Client: How does a binder grip a greasy patch of helix ringed by glutamates? My target is an RNase III domain-containing protein from Verrucomicrobiota: MEEQEKRTKAWVGDAVLALFAREWILRQTDIPLGERATIFKAMTCNQFLSSFGQPTQVEADIGIVYEREGLEAAFAYMEERLLPVFKKQRRNARQQGGWRKRASRL

My starting design is a 73-residue minibinder: SEERRRASVGLITMYAEVLYLMKRDGERARRKLREFRAAIDEVERSGSLSALHIREMRATADRAEAELDRRAS

Here is the predicted structure of the unmutated complex.
């Protein structure tokens, strides 16, 4: 019963997270259309979510905020807690494989 | 409740489809947006979501419409 309640909250949270990711990607001017699916997956996948705890529980927590406080509050929650970590991980990955590393060696 | 959660996921999914179509096919995005607004009205009539959630869903629809209008001009 508690586990099914957690899964149902995570079902809602998964939808809210997916919407958040799509809105964020839409606002970015530096993400080509061809990369949007890859970035969306990176923002919503269990590997990324595991940075914050068990992925199902992370989604359930988002669902709880949405249900209690609304969509705007859930977006603010993710902007404060999830988004900074995603941006840092993306920045780190681009630096490791990018021109900046090669240029600095020259 | 299960009814409230089903209504939420349904509306959120419809709005996500609007955002997906917005940069790909403006005419389809507008058609989906009209469907989304109609779905919000139906959920409101059924009482499945609170006034706060309904107000927020309409605000997202208004923002999406404004963005589509900007792209058309």
């Amino acid at each position: 019963m508690e586990e099914q309640e957690k899964r149902t909250k995570a079902w809602v949270g998964d939808a809210v997270l997916a919407l958040f990711a799509r809105e964020w990607i839409l606002r970015q001017t530096d993400i080509p259309l061809g990369e949007r699916a890859t970035i969306f997956k990176a923002m919503t996948c269990n590997q990324f979510l595991s940075s914050f705890g068990q992925p199902t529980q992370v989604e359930a927590d988002i669902g709880i905020v949405y249900e209690r406080e609304g969509l705007e509050a859930a977006f603010a929650y993710m902007e404060e807690r999830l988004l900074p970590v995603f941006k840092k991980q993306r920045r780190n990955a681009r630096q490791q494989g990018g021109w900046r590393k090669r240029a600095s060696r020259l | 409740s299960e009814e409230r959660r089903r209504a939420s996921v349904g509306l959120i999914t419809m709005y996500a489809e609007v955002l997906y179509l917005m940069k790909r096919d403006g005419e389809r995005a507008r058609r989906k947006l009209r469907e989304f607004r109609a779905a919000i009205d139906e959920v409101e009539r059924s009482g499945s979501l609170s006034a706060l959630h309904i107000r927020e869903m309409r605000a997202t629809a208004d923002r999406a419409e404004a963005e589509l209008d900007r792209r058309a001009s």

Consultant: It has to cover the nonpolar side chains while leaving nearby charges with water or a partner. All structures and binding changes here are computed predictions, not measurements.

Client: In binder helix 3, Leu52 grazes target Glu69 and Gly70. Is the L52N mutant predicted to bind more weakly than the start, or more strongly?

Consultant: Far more weakly, most likely. Asn52 only brushes Glu69, while binder Leu19 and Lys23 lose their packing against target Arg22 and Arg36, respectively. Those distant losses suggest a shifted pose. The start remains the incumbent.

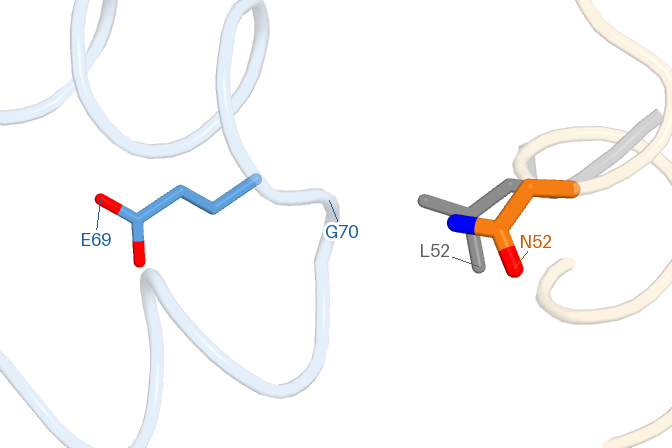
L52N beside target Glu69 and Gly70, with the old side chain gray, the new one orange and target residues blue. These views use one predicted model apiece and draw its polar contacts as dashes; the text follows the consensus of the predictions, so the two can differ.

Client: Ile12, in binder helix 1, nestles against target Ala15, Val16, Leu19 and Tyr66. Does predicted binding survive I12V intact?

Consultant: No, it weakens sharply in the prediction, and no reliable pose emerges. Valine is one carbon smaller and may underfill this hydrophobic patch.

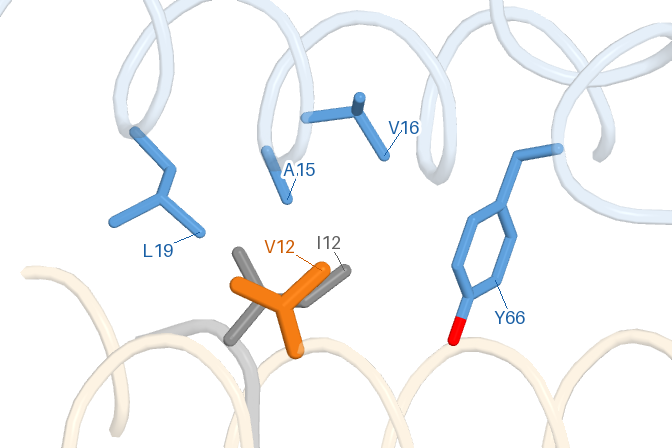
I12V with target Ala15, Val16, Leu19 and Tyr66.

Client: Thr60, in binder helix 3, just reaches target Leu71. Rate T60F as a modification.

Consultant: Very harmful, most likely. Phe60 rests on target Leu71 and Phe75, so the added packing doesn't explain the loss. Perhaps a nonpolar ring suits the nearby glutamates poorly.

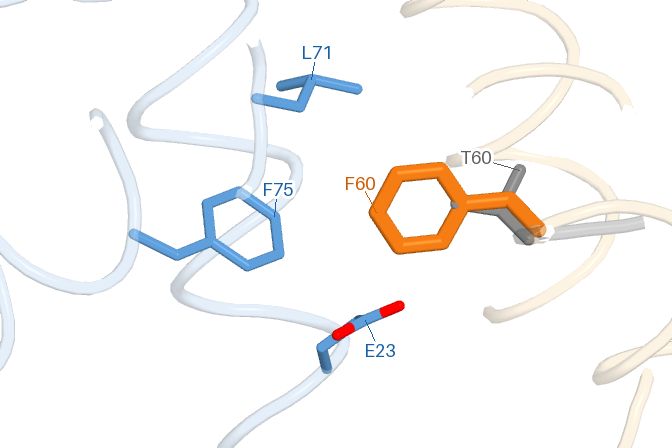
T60F with target Glu23, Leu71 and Phe75.

Client: Ser8, in binder helix 1, lies against target Tyr66 and hydrogen-bonds to it. Describe the change in predicted affinity from S8I.

Consultant: Predicted affinity falls steeply, with no dependable pose. Isoleucine lacks the hydroxyl, and its bulk may crowd the tyrosine.

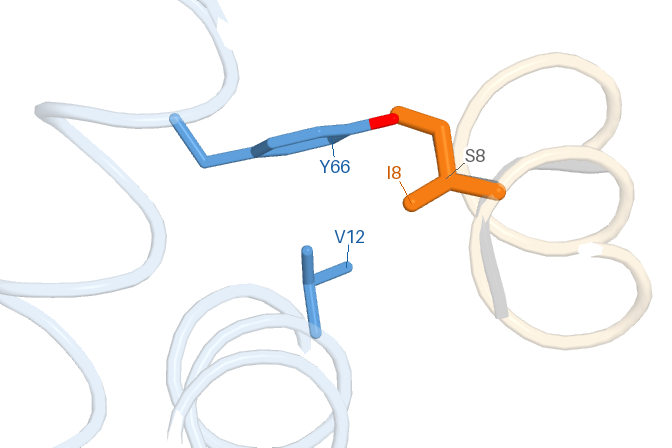
S8I overlaid on the incumbent's pose, with target Val12 and Tyr66.

Client: Arg63, in binder helix 3, sits near another positive charge, target Arg27. Could you tell me how binding shifts, if at all, with R63L?

Consultant: It is predicted to shift far downward. Removing a repulsion sounds helpful, and without a trustworthy pose the loss stays unexplained.

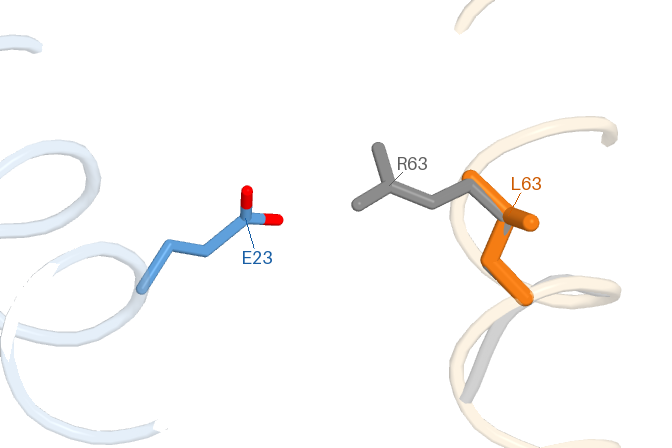
R63L overlaid on the incumbent's pose, with target Glu23.

Client: His53, in binder helix 3, contacts target Tyr66 and Gly70 and hydrogen-bonds to the Tyr66 backbone. Would H53Y bind more weakly than the incumbent, or more strongly?

Consultant: Far more weakly, by prediction, and its placement is uncertain. Tyrosine's hydroxyl probably reaches too far to replace histidine's hydrogen bond.

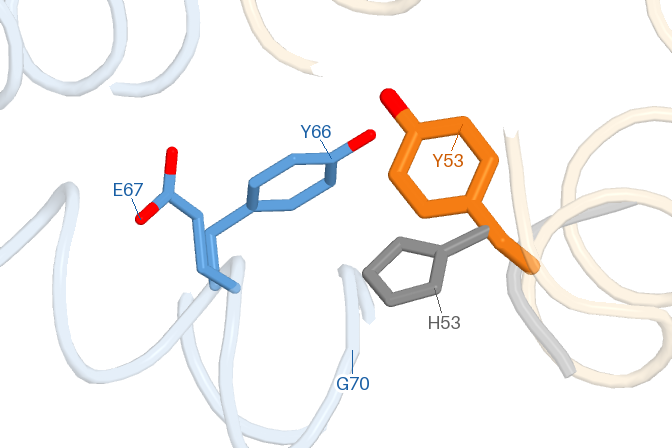
H53Y overlaid on the incumbent's pose, with target Tyr66, Glu67 and Gly70.

Client: Does binding survive H53F, which replaces that same hydrogen-bonding histidine?

Consultant: No, modelled binding weakens greatly, again without a settled pose. Phenylalanine offers a ring but no side-chain donor, suggesting that a ring alone is insufficient.

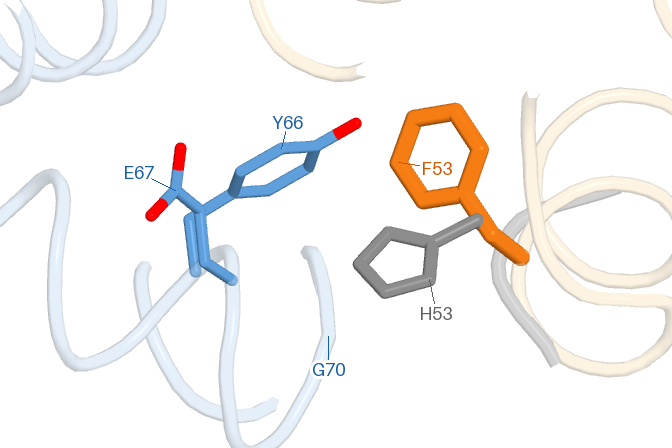
H53F overlaid on the incumbent's pose, with target Tyr66, Glu67 and Gly70.

Client: Arg5, in binder helix 1, forms salt bridges with target Glu5 and Glu67 and leans on Thr8, Val12 and Glu67. How do you rate R5A?

Consultant: Beneficial, most likely. Ala5 sits against target Trp11, and binder His53 gains contact with target Glu67. Exposed salt bridges often contribute little, and a small side chain may let the helix settle better. This mutant becomes the incumbent.

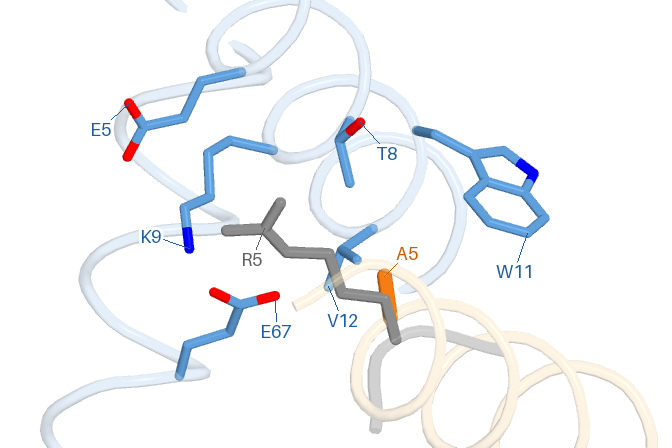
R5A with target Glu5, Thr8, Lys9, Trp11, Val12 and Glu67.

Client: Back to binder Leu52, which skims target Glu69 and Gly70. What happens to predicted affinity with L52I?

Consultant: Predicted affinity falls. Ile52 keeps no consistent target contact. Since asparagine also loses, leucine's shape or its stronger preference for helices may matter.

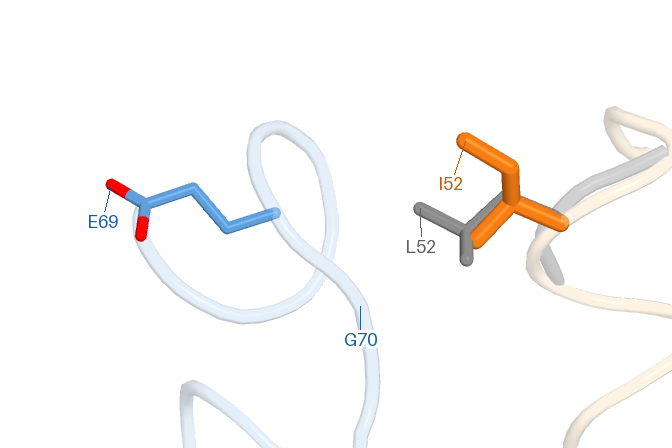
L52I with target Glu69 and Gly70.

Client: Leu19, in binder helix 1, now rests against target Glu23. How does binding shift, if at all, with L19F?

Consultant: Sharply downward, in the prediction. Phe19 reaches both Glu23 and Leu26 on the target, so the contacts offer no clear reason.

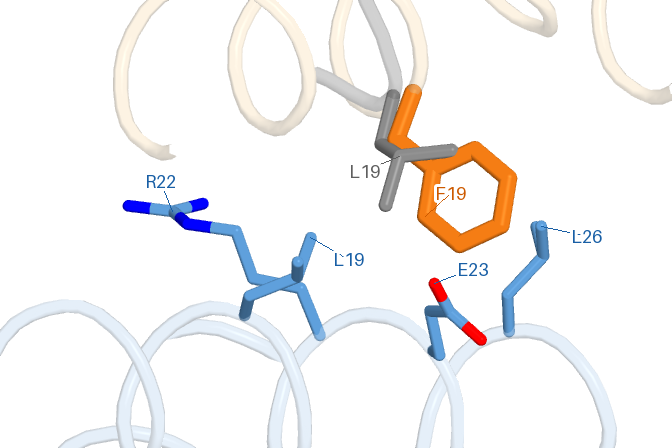
Binder mutation L19F with target Leu19, Arg22, Glu23 and Leu26.

Client: Binder Ile12 still covers target Ala15, Val16, Leu19 and Tyr66. Is I12F expected to bind more weakly or more strongly?

Consultant: More weakly, the prediction says. Phe12 keeps those partners and adds target Leu71. With smaller valine also losing, fit seems to count for more than size.

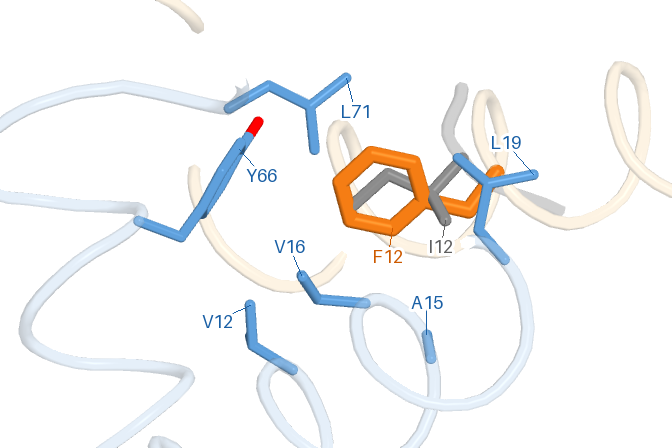
I12F with target Val12, Ala15, Val16, Leu19, Tyr66 and Leu71.

Client: With Ala5 in place, binder His53 touches target Tyr66 and Glu67 and retains its backbone hydrogen bond. Does binding survive H53F here?

Consultant: No, predicted binding weakens severely, and no convincing pose appears. The missing hydrogen bond is again a plausible cause.

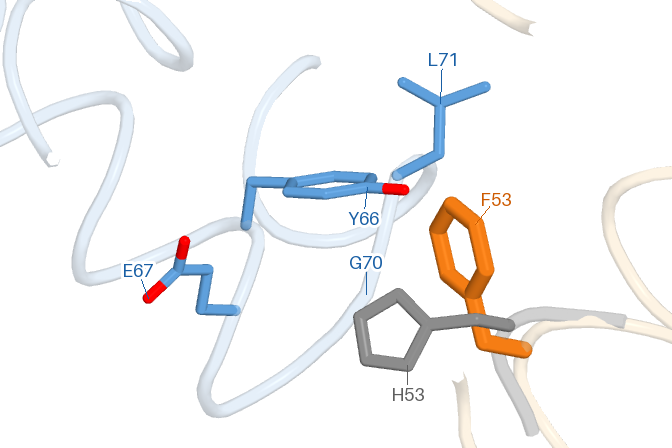
H53F overlaid on the R5A design's pose, with target Tyr66, Glu67, Gly70 and Leu71.

Client: Glu56, in binder helix 3, lies on target Gly70 and Leu71 and hydrogen-bonds to the backbone of Leu71 and Glu72, close to Glu72's negative charge. Rate E56T.

Consultant: Very harmful, most likely. Thr56 keeps only the Leu71 packing. Elsewhere, binder Leu52 meets target Glu69, binder His53 bonds to the target's Glu67 backbone, and binder Arg63 pairs with target Glu72. These gains apparently cannot replace glutamate's hold on the backbone amides at the start of a target helix.

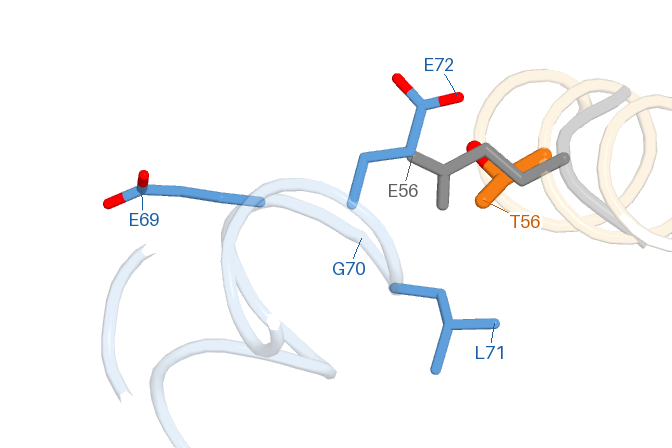
E56T with target Glu69, Gly70, Leu71 and Glu72.

Client: Thr13, in binder helix 1, has no lasting target contact. Describe the change in predicted affinity from T13N.

Consultant: Predicted affinity rises. Asn13 merely brushes target Ala15, too little to explain the gain. The incumbent is now R5A+T13N.

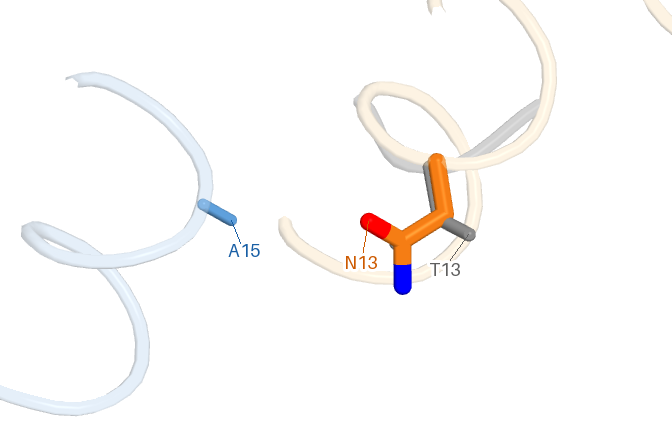
T13N with target Ala15.

Client: Binder Thr60 still makes only glancing contact with target Leu71. Can you tell me how binding shifts, if at all, with T60R?

Consultant: It is predicted to shift upward. Arg60 lies along Leu71 and forms salt bridges with target Glu23 and Glu72. Binder Ile12 picks up packing with target Val16, and binder Glu56 no longer sits close to Glu72's charge, though target Glu23 loses its hydrogen bond with binder Tyr15 and its contact with binder Leu19. Unlike phenylalanine, arginine probably satisfies both the greasy surface and its acidic rim. The incumbent takes on this mutation.

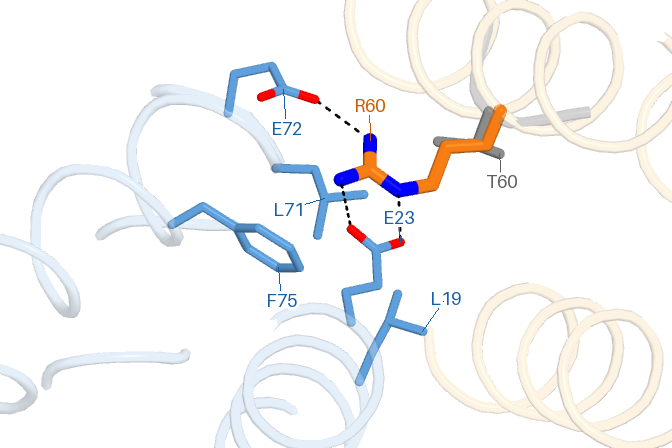
T60R with target Leu19, Glu23, Leu71, Glu72 and Phe75.

Client: Binder His53 now contacts target Tyr66, Glu67 and Gly70, still bonding to the Tyr66 backbone. Would H53F bind more weakly than this incumbent, or more strongly?

Consultant: Far more weakly, as modelled. Phe53 retains only packing against Tyr66. Binder Ile12 loses target Val16, and binder Glu56 loses its bond to the target's Glu72 backbone, suggesting that histidine helps seat the wider interface.

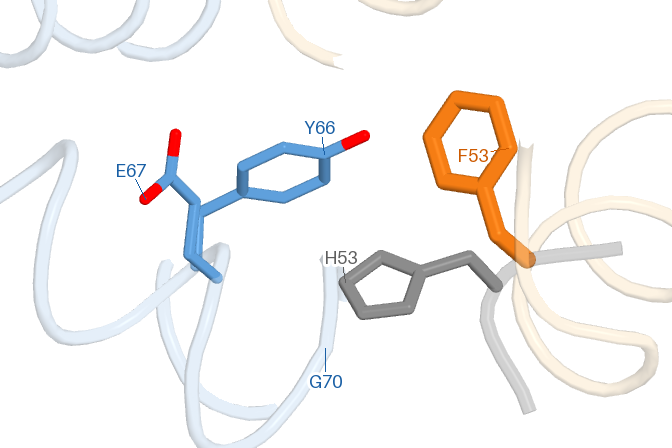
H53F with target Tyr66, Glu67 and Gly70.

Client: Which design comes out best overall?

Consultant: R5A+T13N+T60R, which ranks far above the start and has a confidently predicted interface: SEERARASVGLINMYAEVLYLMKRDGERARRKLREFRAAIDEVERSGSLSALHIREMRARADRAEAELDRRAS

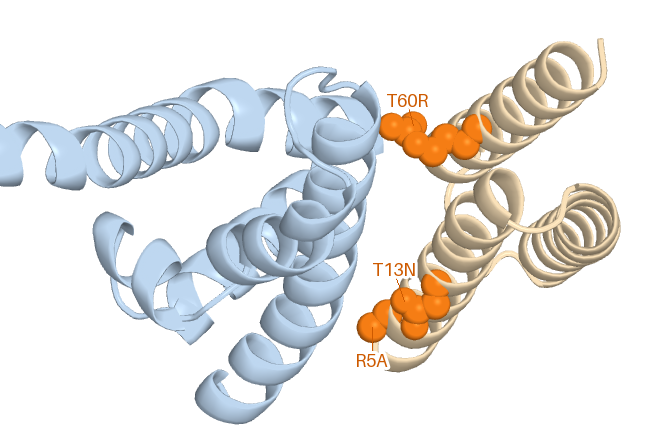
The final complex, with the target pale blue, the binder pale orange and the R5A+T13N+T60R side chains as orange spheres.

Client: So what does this target want from a binder?

Consultant: On binder helix 1, the predictions favor closely fitting side chains: alanine at 5 against target Trp11, serine at 8 bonding to target Tyr66, and isoleucine at 12 on target Ala15, Val16 and Leu19. On helix 3, they favor His53 and Glu56 for hydrogen bonds to the target backbone, and Arg60 between target Glu23 and Glu72. For less clear reasons, they also prefer binder Asn13, Leu19, Leu52 and Arg63, the last pairing with target Glu72 in the final design.

They disfavor shrinking binder Ile12, giving up the hydrogen bonds at 8, 53 or 56, and placing phenylalanine at 12, 19, 53 or 60, even where the ring adds contacts.